Client: The target is a DUF2087 domain-containing protein, and its site is a mostly helical surface with adjoining loops.

Target sequence: MDELIDFKKRFLKNGELVSIPKKESYKRIMLLWAVSFFELNTSYTELQVNRVLSQLYPDYAVLRRYLVDYGFLLRDERGLKYEVNRDVHGIES

Starting antibody Fv: VH: QITLKESGPTLVKPTQTLTLTCTFSGFSLSEGNVAVSWIRQPPGKALEWLASIFPGIAPRYNPSLKSRLTVTKDTSKNQVVLTMTNMDPVDTATYYCAREKLFIFDYWGQGTLVTVSS VL: DIQMTQSPSSLSTSVGDRVTITCRASQDIDKGLAWYQQKPGKAPKLLIYDANKLQSGVASRFSGSGSGTDFTFTISSLQPEDVATYFCQQIHSRFRTFGQGTKLEIK

How do they meet?

Consultant: Light D50 and I91 and heavy F103 gather around target R51, while heavy F54, I57 and F103 lie against target Q55. Numbering runs sequentially along each chain. Every structure and binding change here is a computed prediction, not an observation. Each variant is compared with the baseline, the best design so far.

Client: Is heavy I104→W with light R94→A stronger, weaker or unchanged?

Consultant: Weaker, by prediction. Heavy I104 only grazes target R51, and light R94 only grazes target Q55. The variant has no reliable pose, and those slight contacts don't explain the loss.

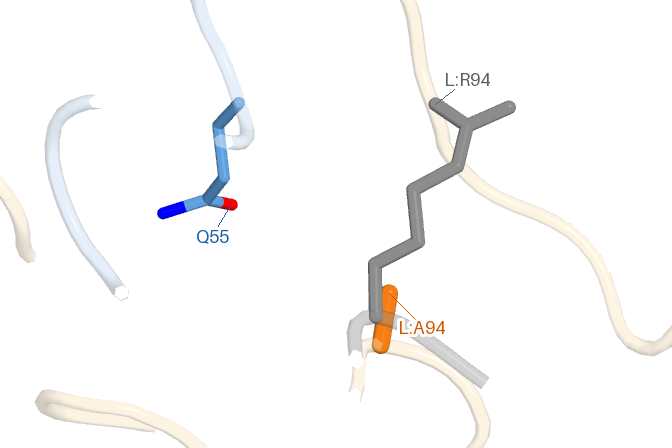
Light R94→A near target Q55, with the old side chain gray, the new one orange and target residues blue. Here and below, any dashes link polar atoms that lie close in one sampled model; only those that persist from model to model count as bonds in the text.

Client: What do light K31→I and I91→G do to affinity?

Consultant: They are predicted to reduce it sharply. Light K31 hardly reaches target L47, but light I91 rests on target R51 and hydrogen-bonds to it through the backbone. No dependable pose emerges. Glycine may remove that packing and loosen the loop, though either mutation could contribute.

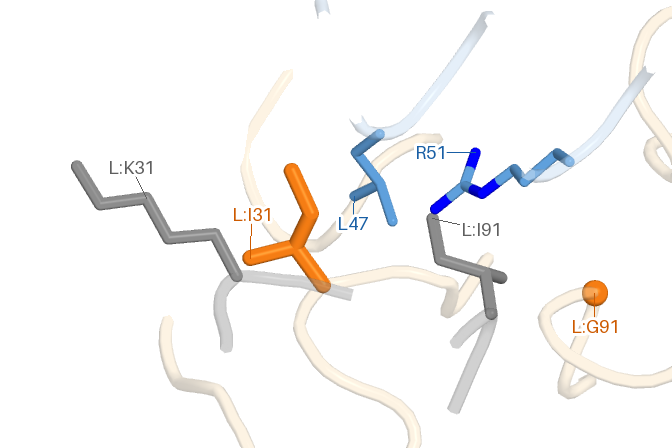
Light K31→I and I91→G with target L47 and R51.

Client: What's the verdict on light D50→Q with light R96→K?

Consultant: Unfavorable: much weaker predicted binding. Light D50 forms a salt bridge with target R51 and a hydrogen bond with target Q48, whereas light R96 just brushes target Q55. The new arrangement is uncertain, but neutral glutamine cannot keep a salt bridge, making the lost charge a plausible cause.

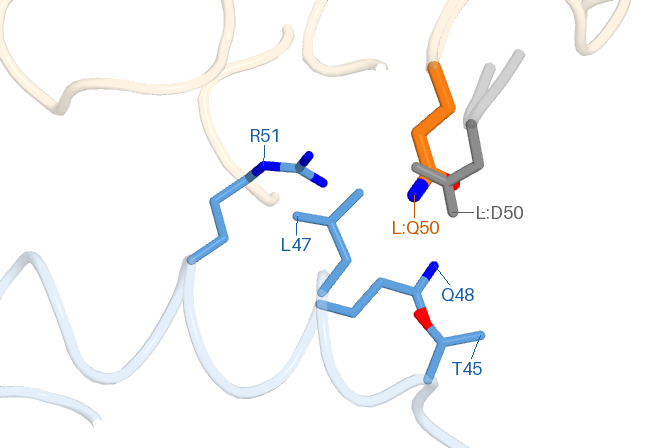
Light D50→Q among target T45, L47, Q48 and R51.

Client: Where does heavy L102→K with light D50→G fall?

Consultant: Among the far weaker binders, as modelled. It gives up the leucine lying against target Q48 and the aspartate paired with target R51. No pose is trustworthy, but removing a negative charge and adding a positive one near an arginine probably suits this patch poorly.

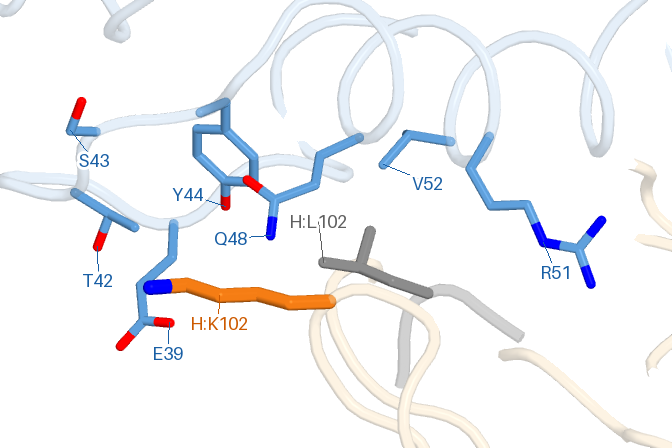
Heavy L102→K with target residues including Y44, Q48, R51 and V52.

Client: How does heavy F54→Y affect affinity?

Consultant: It leaves predicted affinity about the same. The ring still meets target Q55, and tyrosine adds a hydrogen bond to it. Meanwhile heavy N33 trades its backbone bond to target F37 and contact with target V52 for contact with target E39. These changes may cancel, and the start remains the baseline.

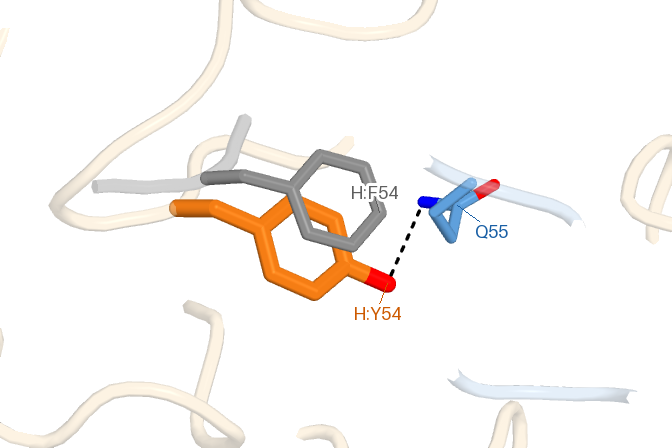
Heavy F54→Y beside target Q55.

Client: How do you judge heavy F103→S with light I91→L?

Consultant: Indifferent: no real change is predicted. The small serine keeps contact with target R51 but loses target Q55. Leucine preserves isoleucine's packing and backbone bond with target R51, while light D30 leaves target L47. The ring seems dispensable in this pairing, though leucine could be compensating. Neither mutation is kept.

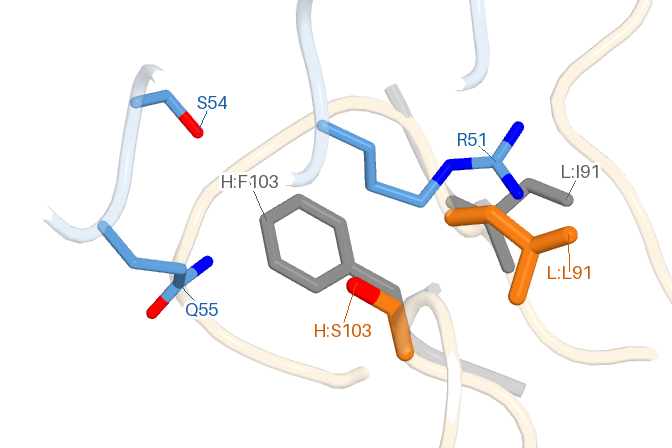
Heavy F103→S and light I91→L with target R51, S54 and Q55.

Client: Stronger, weaker or unchanged for heavy G56→R?

Consultant: Stronger, the prediction says. Glycine scarcely touches target G15, whereas arginine hydrogen-bonds to both the backbone and side chain of target S36 and lies against target F37. Its reach and multiple donors apparently outweigh the contacts lost by heavy N33 with target F37 and V52, and by heavy I57 with target G15. This becomes the baseline.

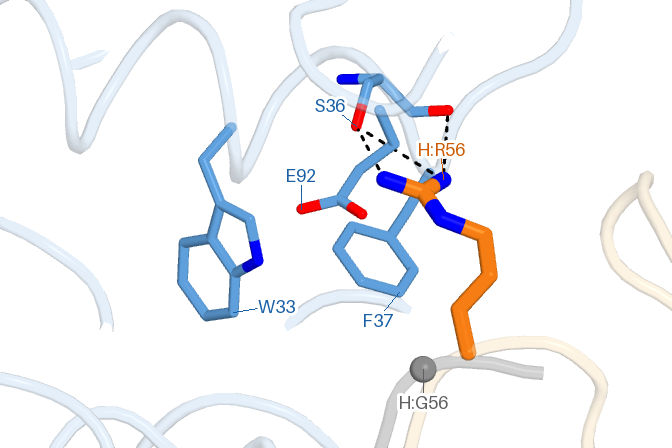
Heavy G56→R with target W33, S36, F37 and E92.

Client: What does heavy R56→Y do to affinity?

Consultant: It greatly reduces computed affinity, and no convincing pose remains. A rigid ring with one hydroxyl probably cannot reproduce arginine's bonds to target S36 while fitting against target F37.

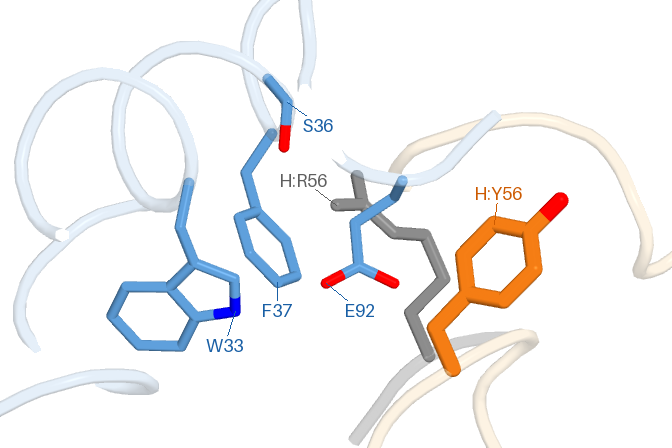
Heavy R56→Y laid onto the earlier design's pose, with target W33, S36, F37 and E92.

Client: And the verdict on heavy F103→L with light R96→Y?

Consultant: Unfavorable: weaker binding is expected. Leucine retains contact with target R51 and Q55, tyrosine turns a glancing contact with target Q55 into a hydrogen bond, and light D50 gains target L47. However, heavy I57, R60 and L102 lose packing against target Q55, E16 and R51, respectively. Those losses may outweigh the gains.

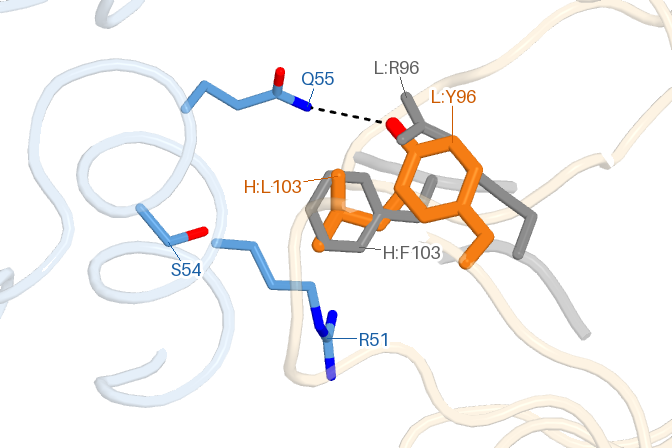
Heavy F103→L and light R96→Y with target R51, S54 and Q55.

Client: How would you class heavy R56→V with light G32→W?

Consultant: As a much weaker predicted binder, without a reliable pose. Valine's side chain cannot make arginine's hydrogen bonds to target S36. Tryptophan may also crowd target R51, which the glycine just skims, but the two effects can't be separated.

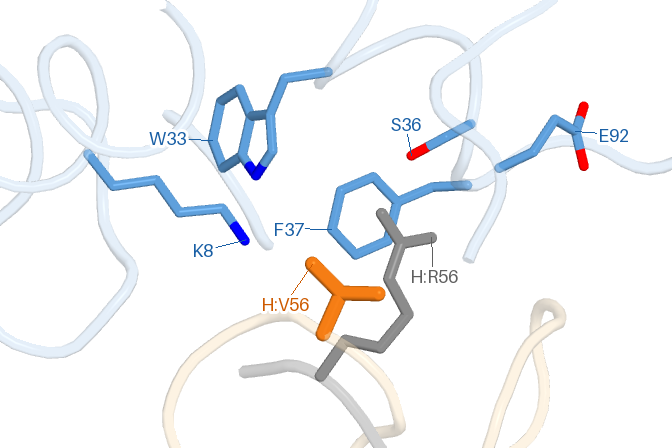
Heavy R56→V with target residues including W33, S36 and F37.

Client: What happens to affinity with light K53→T and I91→L?

Consultant: It is predicted to rise. Light K53 grazes target T45 and Q48, while threonine makes no lasting contact. Leucine keeps the same interactions with target R51, and heavy L102 loses its contact there. The contacts don't explain the gain, and neither mutation is tested alone. Both enter the baseline.

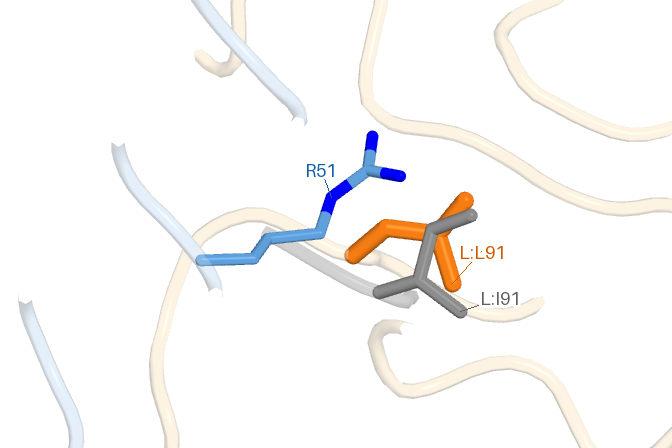
Light I91→L beside target R51.

Client: What's the binding verdict on heavy R56→E?

Consultant: Unfavorable: modelled binding weakens. Glutamate loses the bonds to target S36 and only brushes target F37. It is shorter than arginine and lacks its donors, which suggests that polarity alone is insufficient here.

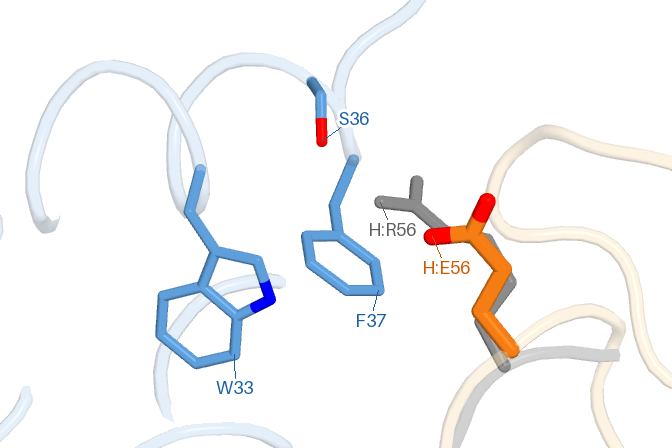
Heavy R56→E with target W33, S36 and F37.

Client: Is heavy L102→F with light R96→S stronger, weaker or the same?

Consultant: Stronger, as computed. Leucine rests on target Q48, whereas phenylalanine spans target Y44, Q48 and V52. Serine drops light R96's faint contact with target Q55. Heavy N33 gains a hydrogen bond to target Y44, and light D50 meets target L47. Heavy R60 exchanges its bond to target Q55's backbone for one to the side chain and loses its salt bridge to target E16, while heavy A58 loses its backbone bond to target N14. The broader ring plausibly fills this patch better, though serine may contribute. Both join the baseline.

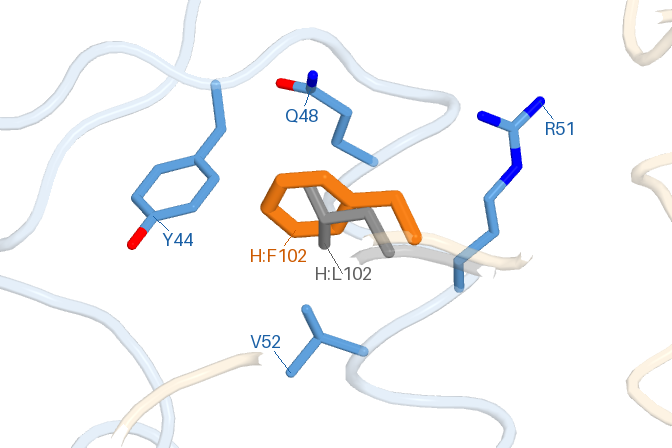
Heavy L102→F with target Y44, Q48, R51 and V52.

Client: What do heavy F102→S and light L91→Q do to affinity?

Consultant: They cut predicted affinity steeply. Serine replaces the ring's broad packing with a hydrogen bond to target R51, while glutamine retains leucine's contacts there. Heavy A58 regains target N14, but heavy N33 loses target Y44 and light D50 loses target L47. Reduced nonpolar coverage is a likely cost, possibly at both positions.

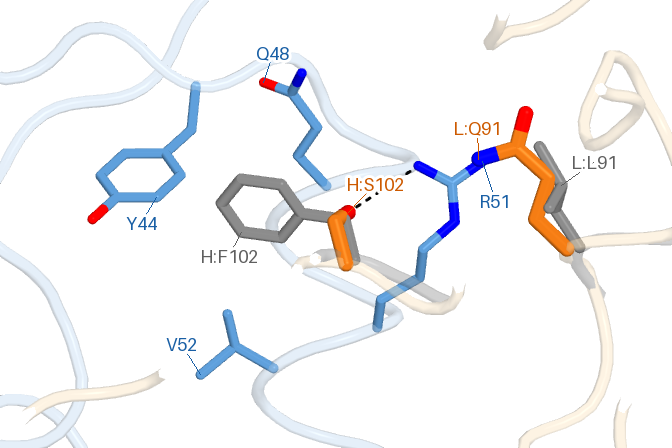
Heavy F102→S and light L91→Q with target Y44, Q48, R51 and V52.

Client: Your verdict on heavy N33→W and R60→Q?

Consultant: Unfavorable: weaker predicted binding. Tryptophan lies against target F37, V52 and Q55 but gives up asparagine's hydrogen bonds to target Y44 and the F37 backbone. Glutamine bonds to target E16 in place of arginine's bond to target Q55. Added bulk may not repay the lost polar contacts, and the baseline stands.

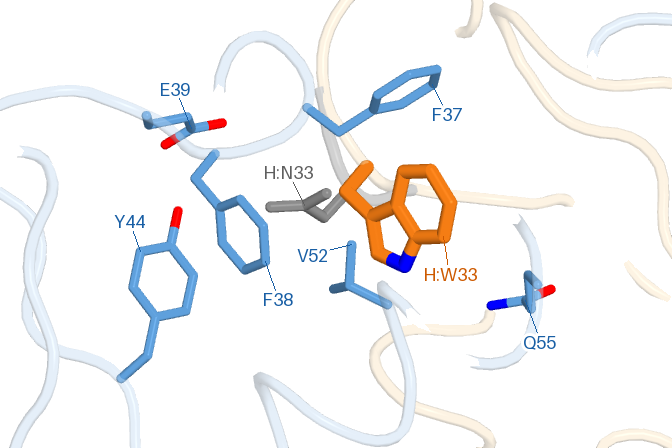
Heavy N33→W with target residues including F37, Y44, V52 and Q55.

Client: Which design is best overall?

Consultant: The one carrying heavy G56→R and L102→F with light K53→T, I91→L and R96→S. It is predicted to bind far better than the start, with a confidently modelled interface.

Its sequence: VH: QITLKESGPTLVKPTQTLTLTCTFSGFSLSEGNVAVSWIRQPPGKALEWLASIFPRIAPRYNPSLKSRLTVTKDTSKNQVVLTMTNMDPVDTATYYCAREKFFIFDYWGQGTLVTVSS VL: DIQMTQSPSSLSTSVGDRVTITCRASQDIDKGLAWYQQKPGKAPKLLIYDANTLQSGVASRFSGSGSGTDFTFTISSLQPEDVATYFCQQLHSRFSTFGQGTKLEIK

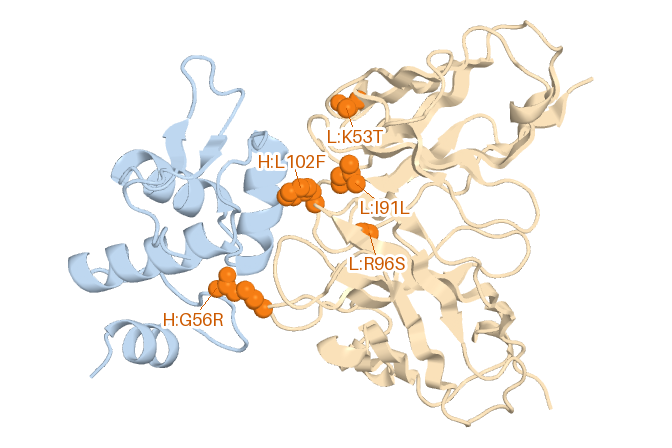
The final complex, with the target pale blue, the binder pale orange and side chains that differ from the start as orange spheres.

Client: What does this target want from a binder?

Consultant: The predictions favor arginine at heavy 56, reaching target S36 and F37, the only gain traced to a single mutation. Paired mutations support an aromatic ring at heavy 102 over target Y44, Q48 and V52, plus an acid at light 50 and a branched nonpolar residue at light 91 beside target R51. Heavy F54, I57 and F103 surround target Q55, heavy N33 and R60 supply hydrogen bonds, and light R94 pairs with target E16.

They disfavor tyrosine or glutamate at heavy 56 and, less certainly, valine there, losing the light 50 charge, glycine at light 91, or serine or lysine at heavy 102. Every pair introducing tryptophan fares worse, and a new hydrogen bond is not enough to ensure better predicted binding when neighboring contacts are lost.